Student: The target is the endolytic peptidoglycan transglycosylase RlpA: MKRLLGACALLSLLAGCASTDVVDPHGYDQTGVASYYGARHQGKRTASGERFDKNSLTAAHRQLPFGTRVKVTNLKNDKSCVVRINDRGPHTRGRLIDLSHEAAEQLGMLKSGTARVRVQALD

The starting minibinder is: VSEEILERLLEALRDAKEEGFTPAEQYVAMMNVFRNLAPEEEDDPEAIRELLEVLRRWFGSKEEYEEALEEFREEQPDLYERVLQ

The two are predicted to dock like this:
Amino acid sequence: MKRLLGACALLSLLAGCASTDVVDPHGYDQTGVASYYGARHQGKRTASGERFDKNSLTAAHRQLPFGTRVKVTNLKNDKSCVVRINDRGPHTRGRLIDLSHEAAEQLGMLKSGTARVRVQALD
Amino acid sequence: VSEEILERLLEALRDAKEEGFTPAEQYVAMMNVFRNLAPEEEDDPEAIRELLEVLRRWFGSKEEYEEALEEFREEQPDLYERVLQ
């Protein structure tokens, strides 16, 4: 009897440690480092199943639901744009969001390669 | 890698350092600019070796350079092996 309870507890802990948690987008407001996709991603399938288009205002995020619209602000120059989350990543630590080429251009960050950004979910 | 592109890469490194980015983040900045400017060379091991030499000269310490190499290894492990074999 008691050994069955121990096994159930271990399975519950493993299930609770799954790394696929999607966060509630309401009130999402984070700062971090943005980068952008390279040209070789064009036409490749994103995690949402949508094909990547460098000319669309889209982005990758680890946990925001697909379809979430976020305002991304470049904190150096105060430029902003709105992007739709359609992909997962970036998976390296220290990066918050990967932007399409069009979004990075509107934020004025193509020449810098990265930017510190504020990411705010829209309703 | 052309001299014009190298000047743009050095500008990206300077900007990232002035903004307080880590050596790994400086590597990312330089590499994204390179991929944007020269997409046909982005997986060319010889071009990447040139860029790693730029980084080695850019960083004043072995520790900073190795932090950038670790970011490269995590980002593109197959290319890392081809370049640093």

Where do they meet?

Tutor: Binder helix 2 lies against RlpA's Tyr36, Gly113 and Thr114, while acidic binder residues pair with the target's Arg40 and Lys76. All structures and binding effects here are computed, not measured.

Student: What happens with binder mutations p.Ser61Thr and p.Glu74Ala?

Tutor: This variant is a better predicted binder and becomes the running best. Neither original residue holds a target contact, and Ala74 only grazes RlpA's Thr92, so contacts don't explain the gain.

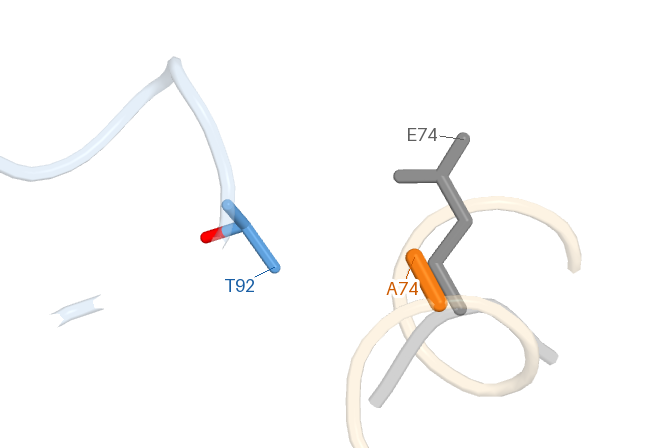
p.Glu74Ala near target Thr92, with the old side chain gray, the new one orange and target residues blue. The close-ups each come from a single predicted structure, whose polar contacts are dashed; the text counts only contacts that most of the models share.

Student: And p.Asn36Gly, p.Glu42Ala and p.Glu71Trp?

Tutor: They are expected to reduce affinity sharply. The original side chains touch RlpA's Tyr36, His101, Arg40 and Thr92, but the variant cannot be placed reliably. Disturbing several anchors together may be responsible.

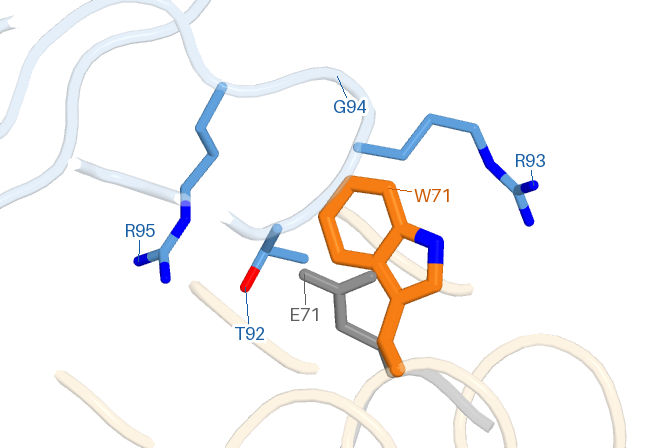
p.Glu71Trp with target Thr92 and Arg95.

Student: What about p.Met30Phe with p.Glu71Ala?

Tutor: That is a much poorer predicted binder. Position 30 has no lasting target contact either way, while Ala71 loses glutamate's hydrogen bond and packing with RlpA's Thr92. Losing that contact entirely is a plausible cause.

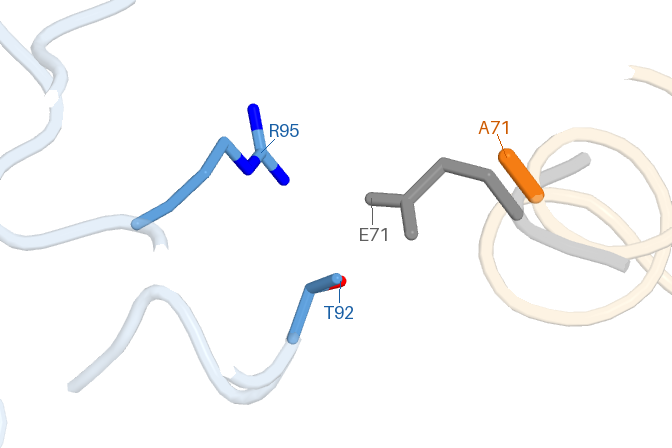
p.Glu71Ala with target Thr92 and Arg95.

Student: How do p.Asn36Thr and p.Glu71Leu fare?

Tutor: They are predicted to destabilize the complex greatly. Thr36 hydrogen-bonds to target Tyr36 instead of His101, and Leu71 rests against target Thr92 without the hydrogen bond. Some packing on RlpA's Lys76, Arg95 and Arg40 also goes.

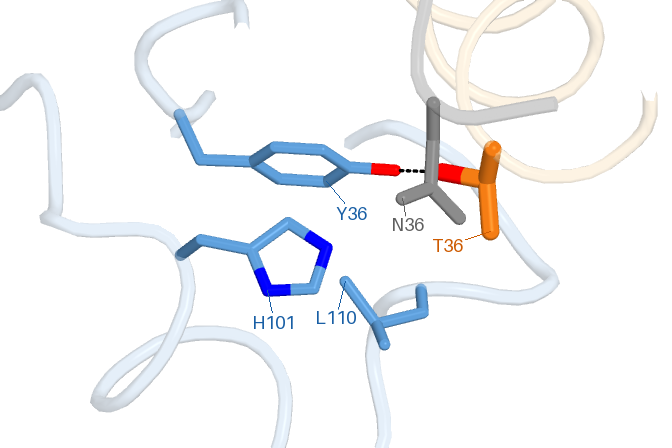
p.Asn36Thr with target Tyr36, His101 and Leu110.

Student: And p.Val33Tyr with p.Glu71Asp?

Tutor: This is expected to be a far weaker binder. Val33 skims RlpA's loop around Lys111; Tyr33 packs against that lysine, and binder Asn36 loses its packing on target Tyr36, perhaps through crowding. Asp71 trades a hydrogen bond to target Thr92 for a salt bridge with Arg95.

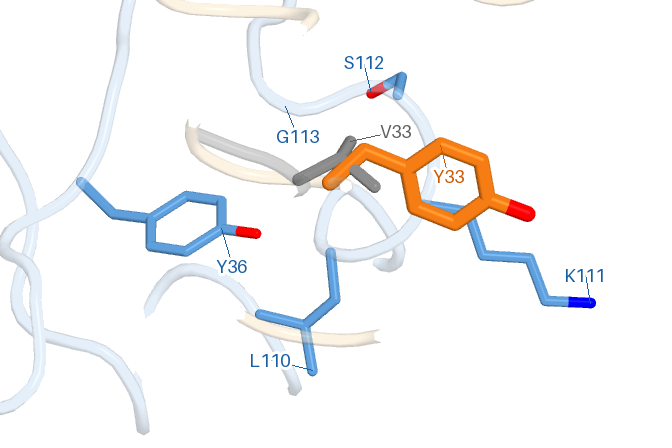
p.Val33Tyr with target Tyr36 and Leu110 through Gly113.

Student: What of p.Ala12Leu, p.Ala29Asp and p.Ala74Leu?

Tutor: They are expected to reduce affinity severely, and no reliable binding arrangement emerges. Ala12 and Ala74 only brush RlpA, but Ala29 sits against its Gly113 and Thr114, where burying a charge is probably costly.

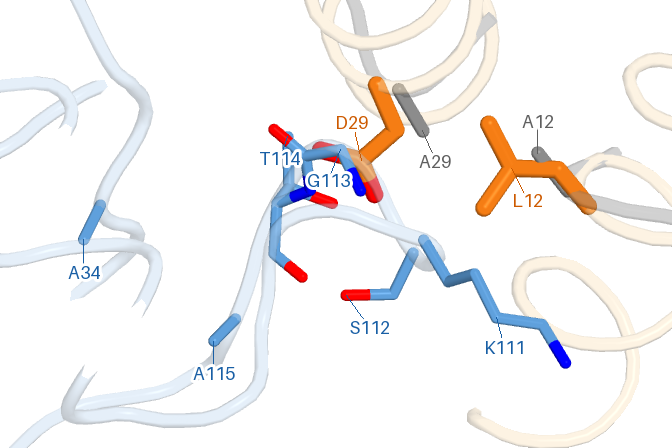
p.Ala29Asp and p.Ala12Leu overlaid on the earlier pose, with target Lys111 through Ala115.

Student: And p.Glu42Asp with p.Glu75Ala?

Tutor: The variant is a poorer predicted binder. Asp42 keeps the packing on target Arg40 and forms a salt bridge there, but Ala75 gives up one with target Arg95. That loss, plus reduced packing on RlpA's Val33 and Tyr36, may outweigh the gain.

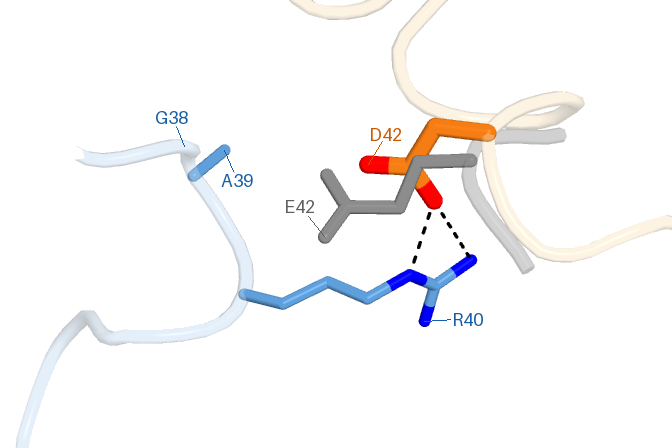
p.Glu42Asp with target Ala39 and Arg40.

Student: What do p.Leu9Ala and p.Asn32Ala do?

Tutor: They are predicted to stabilize the complex, and both join the running best. Position 9 makes no persistent target contact. Ala32 sheds asparagine's hydrogen bonds to RlpA's Tyr36 and Gly113 yet still nestles against both. A small, helix-favoring residue may suit this close approach, though neither mutation is tested alone.

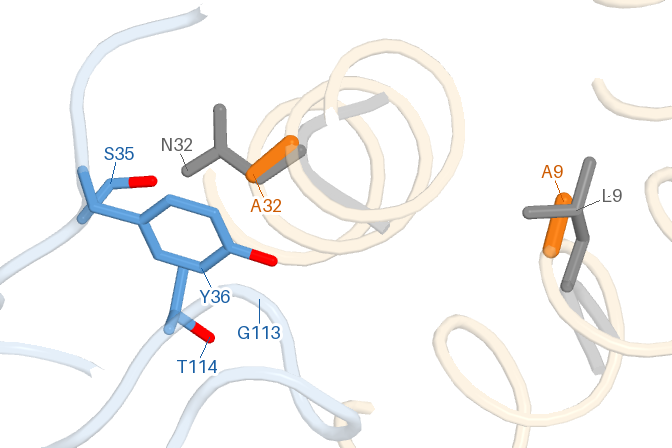
p.Asn32Ala and p.Leu9Ala with target Tyr36 and Gly113.

Student: How about p.Ala29Thr, p.Val33Asp and p.Glu75Tyr?

Tutor: A much weaker binder is expected, with no dependable placement. Ala29 and Val33 originally pack along RlpA's Lys111 to Thr114 loop, and Glu75 pairs with its Arg95. Added polarity against the loop and removal of that acid could both hurt.

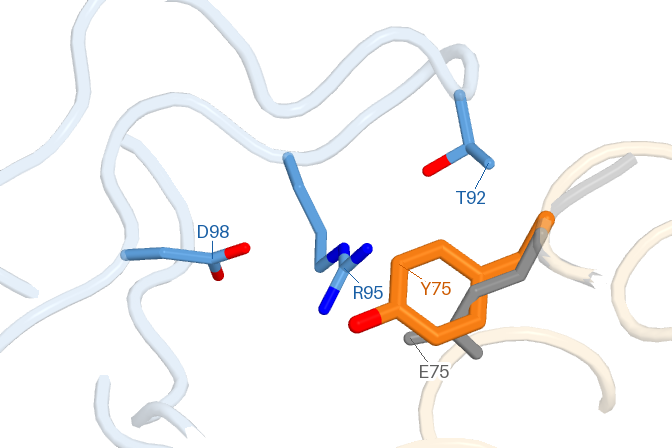
p.Glu75Tyr overlaid on the earlier pose, with target Thr92, Arg95 and Asp98.

Student: And p.Ala12Ile, p.Glu19Asp and p.Glu71Val?

Tutor: Predicted affinity is essentially unchanged, so the running best stands. Ile12, like alanine, only skims RlpA. Asp19 keeps the salt bridge to target Lys76, loses the packing there and adds a backbone hydrogen bond to Arg116. Val71 still packs against target Thr92, while binder Glu75 takes over the hydrogen bond, possibly compensating.

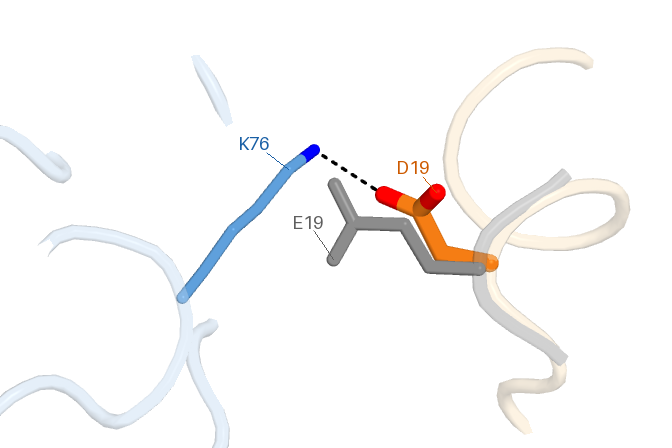
p.Glu19Asp with target Lys76.

Student: What follows from p.Val28Asp, p.Ala32Asn and p.Arg35Tyr?

Tutor: The complex is predicted to be strongly destabilized. Asp28 gains a salt bridge to target Arg95 but loses valine's packing on Thr114. Asn32 regains its hydrogen bonds, and Tyr35 leans on target Gly38 and Arg40, where arginine hardly reached. However, binder Gly20, Phe21 and Asp43 lose contacts, suggesting a shifted fit.

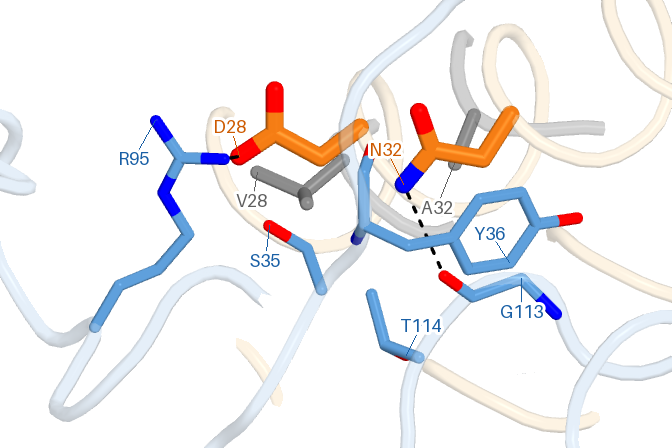
p.Ala32Asn and p.Val28Asp with target Tyr36, Arg95 and Thr114.

Student: And p.Gly20Asp, p.Ala32Asn and p.Pro39Gly?

Tutor: That gives a far poorer predicted binder. Asp20 keeps the backbone hydrogen bond to target Arg116, Asn32 adds one to target Gly113, and Gly39 loses proline's faint touch on RlpA. These contacts explain little; altered loop flexibility might matter.

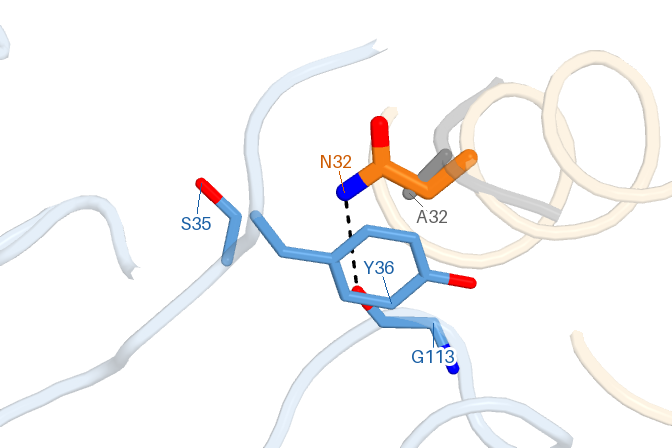
p.Ala32Asn with target Ser35, Tyr36 and Gly113.

Student: What about p.Val33Thr with p.Asp43Tyr?

Tutor: They are expected to reduce affinity markedly. Thr33 swaps packing on target Lys111 for a hydrogen bond to the Ser112 backbone, and Tyr43 replaces the salt bridge to target Arg40 with a hydrogen bond. Lost packing on RlpA's Thr114 and Ala115 may add to the cost.

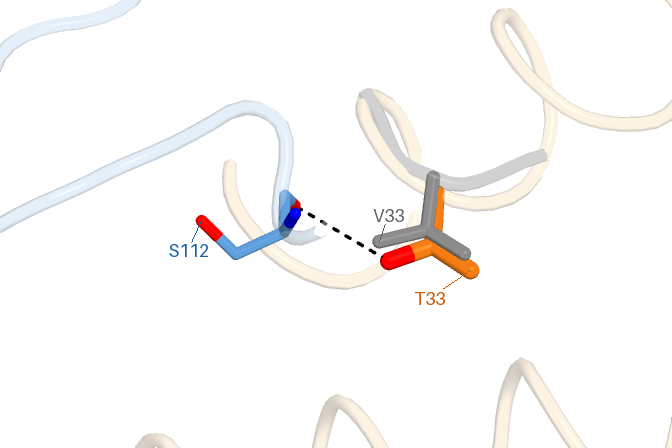
p.Val33Thr near target Ser112, with the old binder overlaid on the new pose.

Student: And p.Val28Asp, p.Ala32Asn and p.Phe34Tyr?

Tutor: This is expected to be a much weaker binder. Position 34 stays off the interface, Asn32 recovers its hydrogen bonds, and Asp28 again leaves target Thr114 while pairing with Arg95. Both Asp28 variants lose Asp43's salt bridge to target Arg40, but both also carry Asn32, so the cause is uncertain.

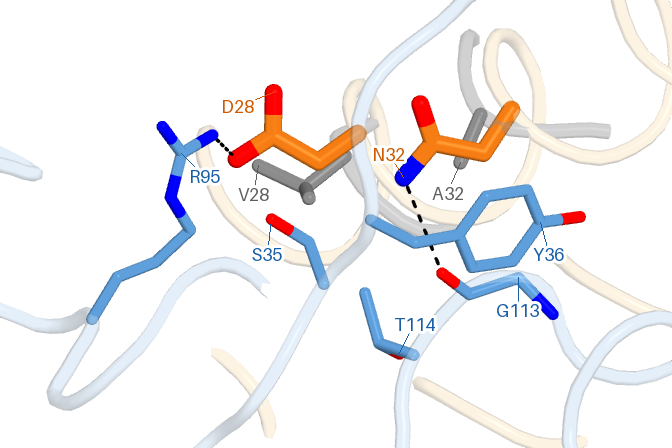
p.Ala32Asn and p.Val28Asp with target Arg95, Gly113 and Thr114.

Student: How do p.Met30Phe, p.Glu53Arg and p.Lys62Glu fare?

Tutor: They are expected to enhance affinity and enter the running best. None of these positions steadily touches RlpA before or after, so the effect is presumably indirect. Binder Ala12 now packs against target Ser112, and Glu42 hydrogen-bonds to the target backbone at Ala39 and Arg40. Phe30's acceptance here points toward p.Glu71Ala as the problem in their earlier pairing.

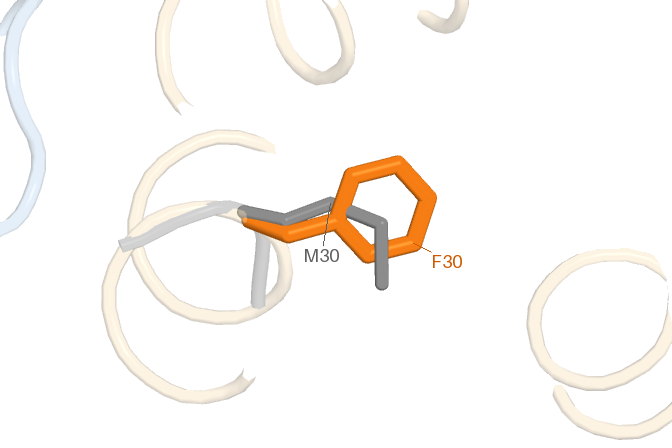
p.Met30Phe, with no target residue near enough to draw.

Student: And p.Glu25Asp with p.Ala32Lys?

Tutor: They are predicted to destabilize the complex substantially. Asp25 retains the packing on target Val33. Lys32 hydrogen-bonds to target Tyr36's backbone but leaves Gly113, and binder Ala29 loses its hold on target Gly113 and Thr114. The long lysine may push the helix off that loop.

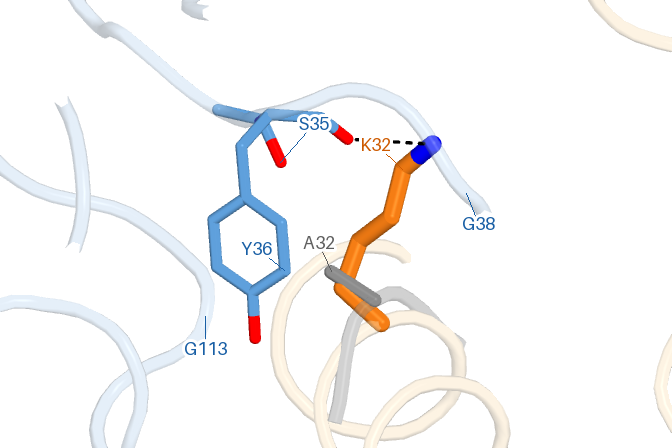
p.Ala32Lys with target Tyr36, Gly38 and Gly113.

Student: Which design is best overall?

Tutor: The one carrying p.Leu9Ala, p.Met30Phe, p.Asn32Ala, p.Glu53Arg, p.Ser61Thr, p.Lys62Glu and p.Glu74Ala. It is a far better predicted binder than the start, with a confidently modelled interface: VSEEILERALEALRDAKEEGFTPAEQYVAFMAVFRNLAPEEEDDPEAIRELLRVLRRWFGTEEEYEEALEEFRAEQPDLYERVLQ

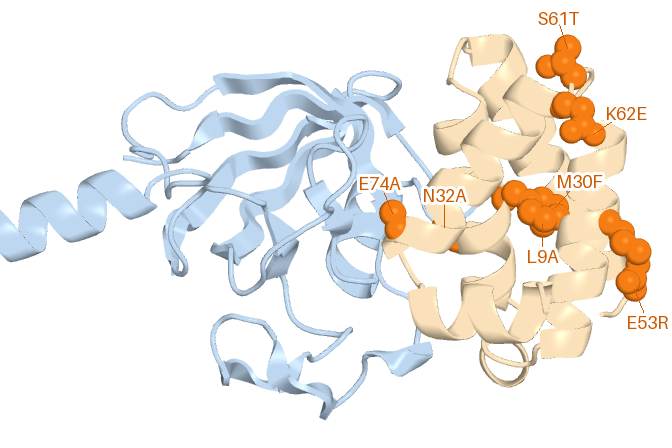
The final complex, with RlpA pale blue, the binder pale orange and changed side chains as orange spheres.

Student: What does this target want from a binder?

Tutor: The predictions favor a compact, nonpolar face on helix 2: Val28, Ala29, Ala32 and Val33, fitted against RlpA's Tyr36 and its Lys111 to Thr114 loop. Alongside, the binder's aromatic Phe21 covers target Ala115 and Arg116, and its Asn36 hydrogen-bonds to target His101.

Around that core, they favor binder acids facing RlpA's basic residues: position 19 toward Lys76, 42 and 43 toward Arg40, and 71 and 75 toward Arg95, although one variant tolerates valine at 71.

They argue against adding bulk or polarity to the central face, even for a new hydrogen bond, and against removing the acids at 43 or 75. Because every variant combines mutations, these preferences remain inferences.